Mutations in a minibinder against a Burkholderiales solute-binding protein

The target is a solute-binding protein family 3/N-terminal domain-containing protein from Burkholderiales, or possibly one domain of it.

Target sequence: MLSPLSLLRLSLTCLALAFLPASACELRVRWNPDPPYSMRDGQGHLIGMQTELVERTLERMQCRAVWVELPWARALVELQAGRLDLLPGALRRPEREAYAHWVEQHIAVANRLFVRAGREADFASATRLKEAWRQGLKLGVQIGVVYGPDYAELLADPAFRATLTQASARRSLWQMLEIGRVDGVLASEATARWELGELGLAGRIVPTSVVVPHEPAQLMFSRRSVDAALVQRYREASEALERDGTQASIVRRYLGD

Starting binder, 63 residues: MDEEEEKIYQKLKSAYENGEGDKEELKKLIEKLVESEDEEMEDLKEYKSVEEIILYLKAYFER

Backbone model:
Amino acid sequence: MLSPLSLLRLSLTCLALAFLPASACELRVRWNPDPPYSMRDGQGHLIGMQTELVERTLERMQCRAVWVELPWARALVELQAGRLDLLPGALRRPEREAYAHWVEQHIAVANRLFVRAGREADFASATRLKEAWRQGLKLGVQIGVVYGPDYAELLADPAFRATLTQASARRSLWQMLEIGRVDGVLASEATARWELGELGLAGRIVPTSVVVPHEPAQLMFSRRSVDAALVQRYREASEALERDGTQASIVRRYLGD
Amino acid sequence: MDEEEEKIYQKLKSAYENGEGDKEELKKLIEKLVESEDEEMEDLKEYKSVEEIILYLKAYFER
Repeated sequence: MLSPLSLLRLSLTCLALAFLPASACELRVRWNPDPPYSMRDGQGHLIGMQTELVERTLERMQCRAVWVELPWARALVELQAGRLDLLPGALRRPEREAYAHWVEQHIAVANRLFVRAGREADFASATRLKEAWRQGLKLGVQIGVVYGPDYAELLADPAFRATLTQASARRSLWQMLEIGRVDGVLASEATARWELGELGLAGRIVPTSVVVPHEPAQLMFSRRSVDAALVQRYREASEALERDGTQASIVRRYLGD
Repeated sequence: MDEEEEKIYQKLKSAYENGEGDKEELKKLIEKLVESEDEEMEDLKEYKSVEEIILYLKAYFER
């Protein structure tokens, strides 16, 4: 005869097995130092706007990130091979369709013209880079940076190229702007706010109405290591964070609104 | 970005995508890139297939 205690222990054992977690959902996610999107704080913790968005989205779908620091070119190879699962900040390209699933991030991405405070009126009637250039803009640019299609189109014009001042680092461009060697510098608002804050230039260099749209980056998942059902769960979780204000709150914290 | 490196890359890319480069020509072009002064080209030694090398170079030169 089975004792009541033996039946209870068998039931608890079956219940415990029924509640054993499925294999933990972990995604290997690429990051690189790119303040304020991804970066380490003073205590070595990985933080940043993109970092938090990914972490909060994965948490909502009961997954977690395993962060892997990789240069861009290596990250793309590892993703194609299925040794990396998620690559944020990727541009969608036809050749990448064969090995990737995509999730859009609905965050406006554009470079904006920054000028010394008080000079924004000089370009108040301009909303595009060509208009600002026609109004006499002397632009500082970082060597090797493509700021967007408007800038790329203007680079074909030798007259435009002749007006550029070039530097190897954007930090140098902010300093040139402060002392009046250039009239303006292009950067995203997030990057500019971070760098100007670090340089003690917040409020002294300000954005204008001039925008250079940039192709929006997306989240790129490996087809080899991540199935379409998981990508769909991520999409739904990401959209939920958008609807409930979590995304806006994270973005605001890094943009300082 | 080294102009000579990009020239070698474009030749390698064209040969690979057209299926026209013989195995020895592709190997020589890759070796020229590895032997450049650019430390990022040394990463190519970590990849053994031409497909991975081309993907790396596309990401490096074209993003």

The site centres on a target helix where the hydrophobic W72, A73, L76 and V77 lie beside the polar R74 and Q80, with R83, R96 and Y99 nearby. At the start, the binder meets it mainly through E52, L55, Y56 and A59 in helix 4, joined by E46 in helix 3 and the loop residues Y47 and R63. All structures and binding effects described here are computed, and none is measured. Each step mutates the running best and is compared with it.

1. L55M changes a helix 4 residue that rests against target V77 and Q80. Predicted affinity falls, and L55 stays. The variant cannot be placed reliably on the target. Methionine is also hydrophobic, so its longer, more flexible shape is the likely drawback.

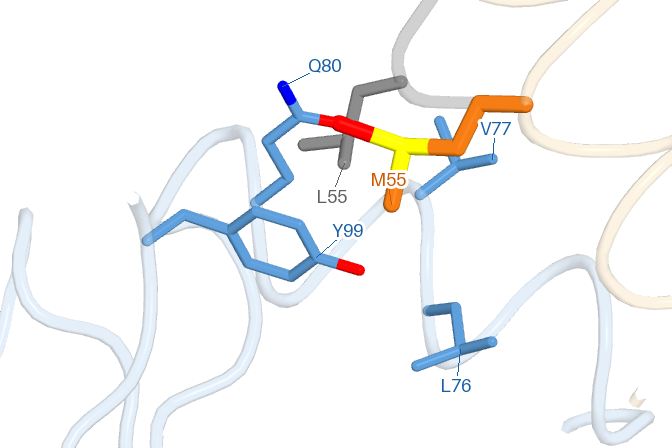
L55M is shown with target L76, V77, Q80 and Y99, with the old side chain gray, the new one orange and target residues blue. In every panel, a dashed line is a polar contact in that particular model; the description keeps to bonds found in a majority of the models.

2. Y47D replaces a binder loop tyrosine that lies against target V77. Predicted affinity decreases, so the mutation is dropped. No dependable bound arrangement emerges, probably because a short, charged aspartate cannot cover a valine as an aromatic ring does.

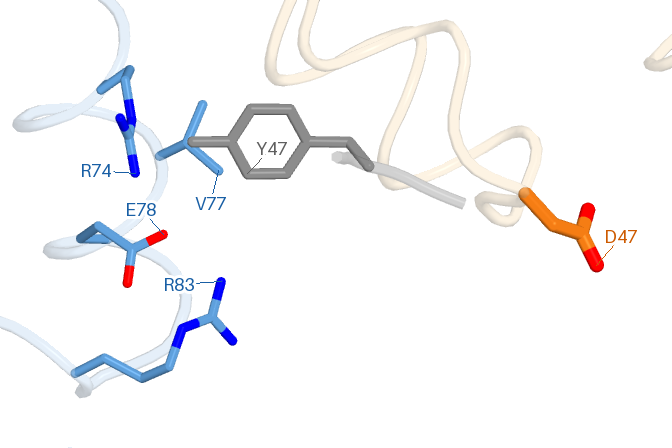
Y47D is overlaid on the earlier design's pose, beside target R74, V77, E78 and R83.

3. S14E alters a helix 1 serine that has no persistent contact with the target. Predicted affinity is essentially unchanged, and the starting design remains the running best. The glutamate also finds no steady partner, which may explain the neutral result. Elsewhere, binder Y47 gains a hydrogen bond to target R74, without evident benefit.

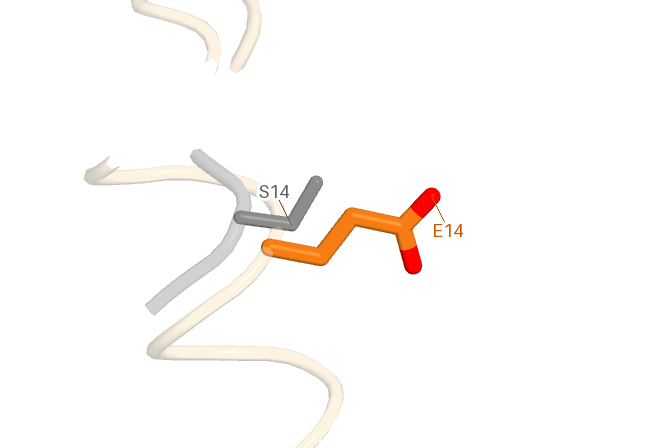
S14E is shown with no target residue near enough to draw.

4. A59G removes the methyl group with which this helix 4 position touches target A73 and L76. Predicted affinity rises, and the variant becomes the running best. G59 only grazes target W72, A73 and L76. Binder R63 gains a backbone hydrogen bond to target W72, while binder E52 loses its salt bridge to target R83. Glycine usually costs a helix some stability, but here it may let the end of the helix settle more favorably against the target.

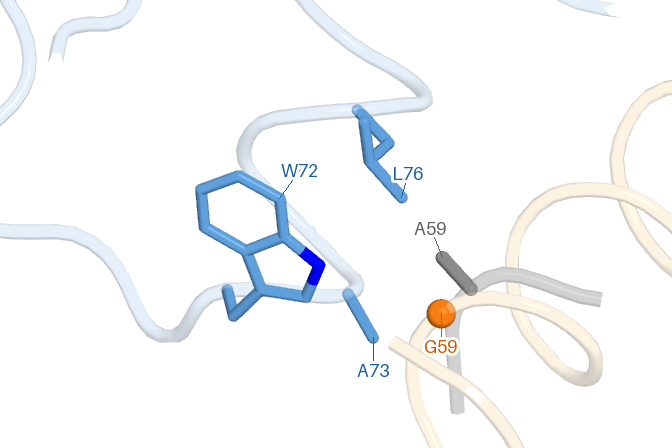
A59G is shown with target W72, A73 and L76.

5. R63W changes the binder's last residue, which lies against target W72, makes backbone hydrogen bonds to W72 and R96, and sits near the like charge of target R30. The result is a fall in predicted affinity, and R63 is kept. Tryptophan contacts target W72 and L91 and retains the backbone bond to R96, but loses the one to W72. The bulky ring may shift the chain end at a cost that its packing does not repay.

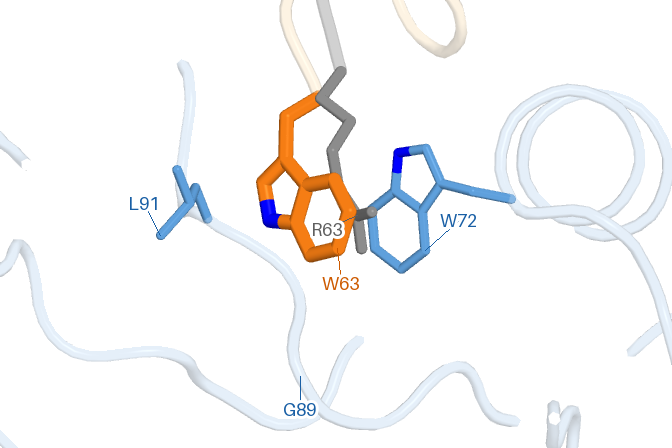
R63W is shown with target W72, G89 and L91.

6. R63D reverses the charge of the same arginine, which engages target W72 and R96 close to R30. Predicted affinity decreases, leaving the running best as it is. Aspartate touches target W72, hydrogen-bonds to it and forms a salt bridge with R96. These contacts look favorable and do not readily explain the result, although the earlier backbone hydrogen bonds are no longer seen.

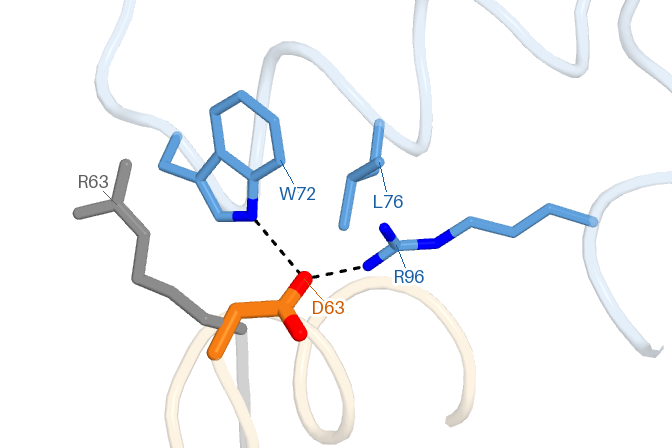
R63D appears beside target W72, L76 and R96.

7. L26M+I30L+E62S combines two mutations in helix 2, at positions without steady target contact, with one in helix 4, where E62 makes a backbone hydrogen bond to target R93. Predicted affinity falls sharply, and none is carried forward. The bound position becomes uncertain. Altered packing within the binder or a less stable end to helix 4 could be responsible, but the effects cannot be separated.

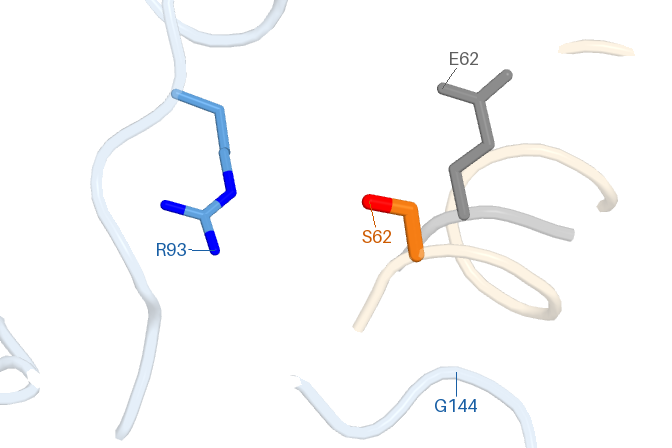
E62S is shown with target R93 and G144.

8. R63V puts a short, branched side chain in place of the terminal arginine that contacts target W72 and R96. A large decrease in predicted affinity follows, and the arginine stays. There is no trustworthy complex to inspect. Branching next to the backbone may hinder the conformation needed for the terminal hydrogen bonds.

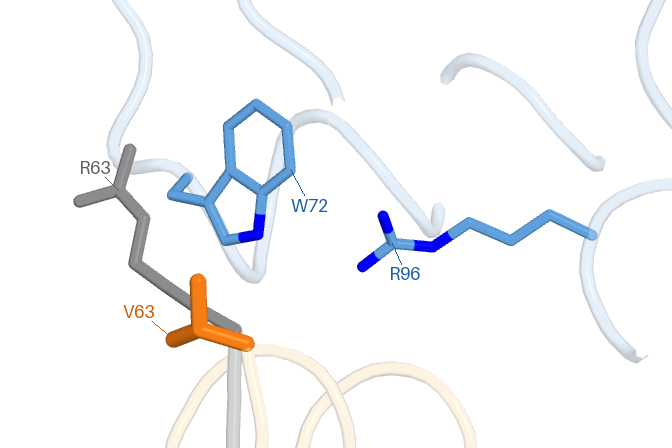
R63V is shown with target W72 and R96.

9. E46W replaces the helix 3 glutamate that forms a salt bridge with target R74. Predicted affinity falls steeply, so E46 is retained. The variant has no well-defined placement. It gives up a complementary charge and adds a large ring, and either could contribute.

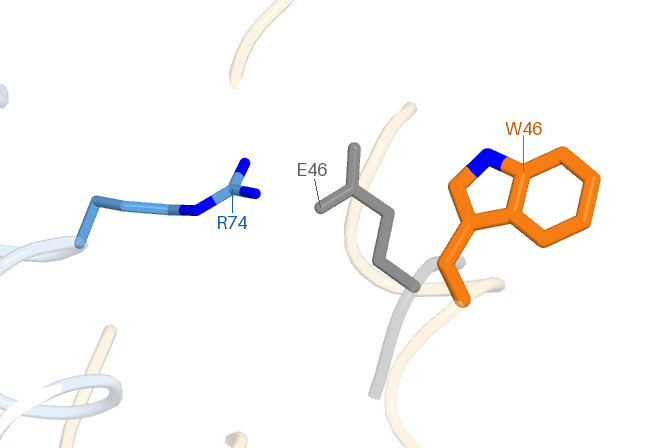
E46W is superimposed on the earlier design's pose, next to target R74.

10. E51D+L55K+E62S changes three helix 4 residues: E51 hydrogen-bonds to target Q80, L55 lies against L76, V77 and Q80, and E62 makes a backbone bond to R93. Predicted affinity decreases greatly, and the set is discarded. No reliable binding mode is found. Placing a charged lysine on a hydrophobic patch is a plausible cause, but it is not tested alone, and E62S is also part of step 7.

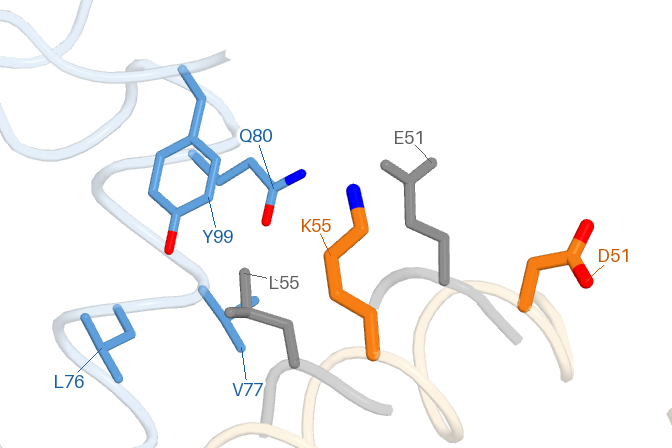
L55K and E51D are shown with target L76, V77, Q80 and Y99.

11. G59W introduces the largest side chain where helix 4 just brushes target W72, A73 and L76. Predicted affinity falls by a wide margin, and glycine remains. The binder's position on the target is no longer clear. Together with step 4, this suggests that the helices approach too closely here to leave room for bulk.

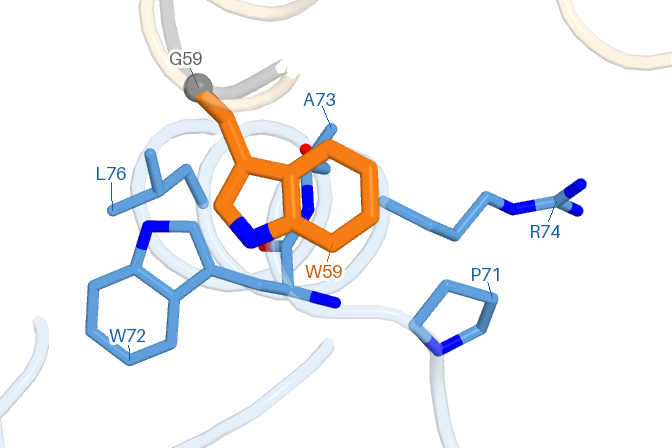
G59W is overlaid on the earlier design's pose, among target P71, W72, A73, R74 and L76.

12. E46F exchanges the helix 3 partner of target R74 for phenylalanine. Predicted affinity decreases, and the mutation is not kept. The modelled complex is again unreliable. Both aromatic replacements fare worse than glutamate, suggesting that this position prefers a polar or acidic side chain to a hydrophobic ring.

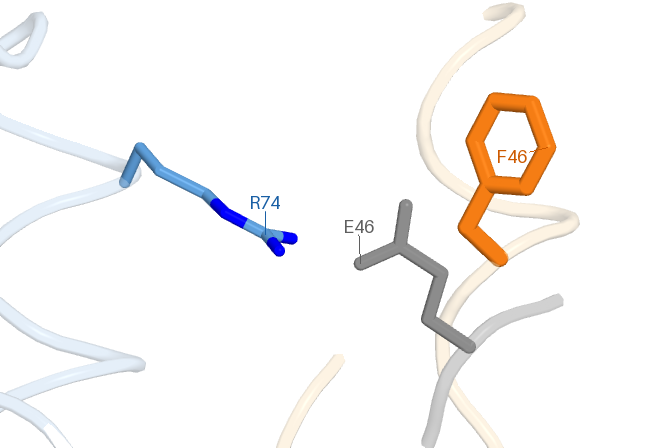
E46F is shown with target R74.

13. Y47N substitutes a small, neutral amide for the loop ring that covers target V77. Predicted affinity falls markedly, so Y47 stays. The variant lacks a convincing bound structure. Since both asparagine and aspartate do poorly, loss of the ring's packing is a likelier explanation than charge.

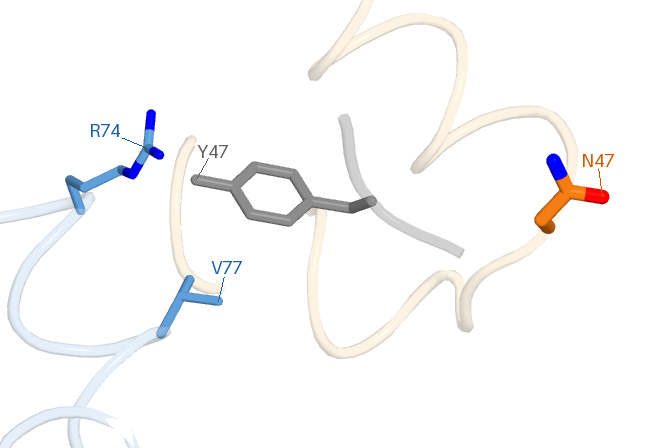
Y47N is laid over the earlier design's pose, with target R74 and V77.

14. L55I swaps the helix 4 leucine that contacts target L76, V77 and Q80 for its isomer. Predicted affinity increases greatly, and I55 joins G59 in the running best. Isoleucine keeps those contacts and also reaches target Y99. Its branching probably fits this patch better than leucine or the flexible methionine of step 1, implying that shape matters as well as hydrophobicity.

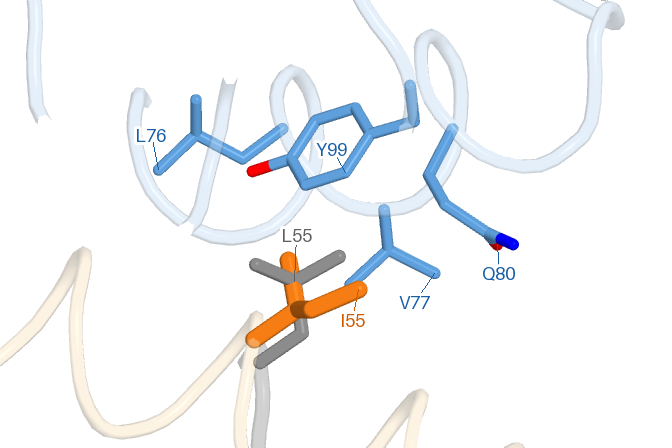
L55I appears with target L76, V77, Q80 and Y99.

15. R63S shortens the terminal residue, which rests on target W72 and makes backbone hydrogen bonds to W72 and R96. Predicted affinity falls, and R63 is retained. Serine preserves both bonds but no longer packs against W72. Across the replacements tried, arginine's advantage seems to lie in supplying the packing and the backbone bonds together, despite the nearby target R30.

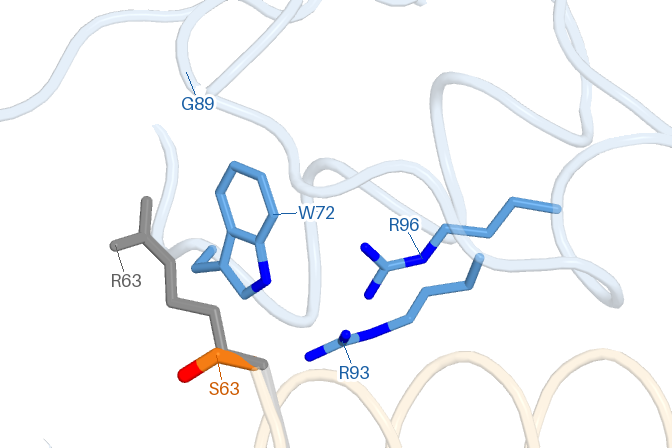
R63S is shown with target W72, G89, R93 and R96.

16. L26I+V34K+D43I alters two helix 2 residues with no lasting target contact, along with D43 in helix 3, which in the running best touches target R74 and forms a salt bridge with it. Predicted affinity rises, and all three are carried forward. I43 lies against R74, while I26 and K34 make no steady contact. Binder E46 loses its salt bridge to R74, and binder Y56 its contact with target V77. Nonpolar packing along the arginine side chain may compensate for the lost charge pairs, but no single mutation can be credited. The result also suggests that losing the E46 salt bridge is not the whole explanation for steps 9 and 12.

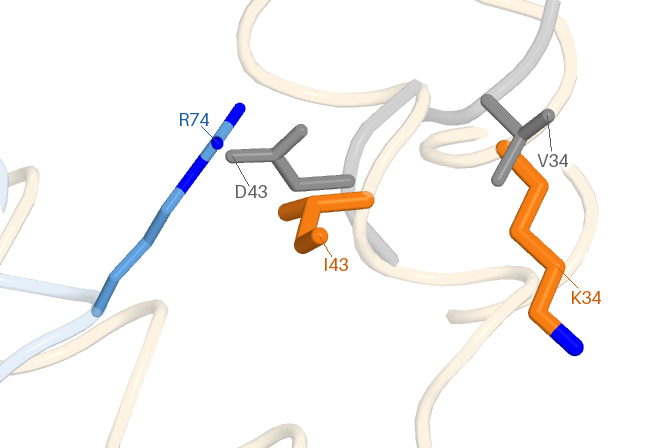
D43I and V34K are shown with target R74.

17. E6L replaces a helix 1 glutamate that has no regular target partner. Predicted affinity holds about level, and the mutation is not adopted. Leucine makes no steady contact either, consistent with helix 1 lying outside the interface.

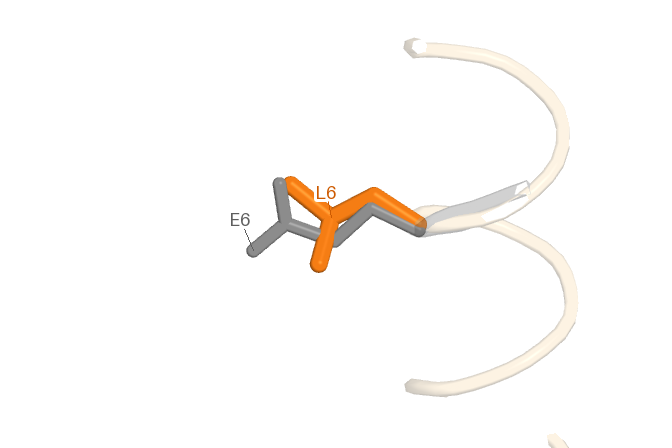
E6L is shown with no target residue within drawing range.

The best design overall comes from step 16 and carries L26I+V34K+D43I+L55I+A59G. Its predicted affinity is far higher than that of the starting design, and its interface is modelled with confidence.

Final sequence: MDEEEEKIYQKLKSAYENGEGDKEEIKKLIEKLKESEDEEMEILKEYKSVEEIIIYLKGYFER

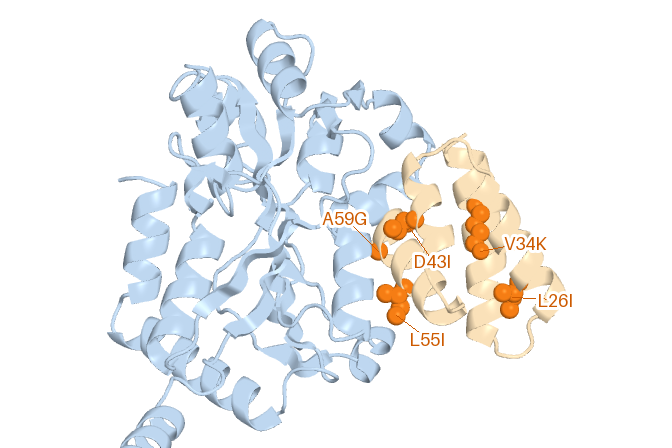
The whole final complex is shown with the target pale blue, the binder pale orange and the side chains that differ from the start as orange spheres.

The predictions favor a binder that fits closely against the hydrophobic face of the target helix. The clearest gains come from isoleucine at binder position 55, against target L76, V77, Q80 and Y99, and from glycine at 59, opposite W72, A73 and L76. Position 47 does best with its aromatic ring on target V77, and position 63 with arginine, which combines packing on W72 with backbone hydrogen bonds to W72 and R96. Binder I43 on target R74, E52 on V77, and Y56 on A73 and R74 complete the interface, although none is tested alone.

The predictions disfavor bulk at binder position 59, methionine and possibly lysine at 55, small polar residues at 47, aromatic rings at 46, and every replacement tried at 63. The helix 1 mutations make little difference. Salt bridges to target R74 and R83 can be lost while predicted affinity rises, so well-fitted packing and the terminal backbone hydrogen bonds appear to matter more at this site than added charge pairs.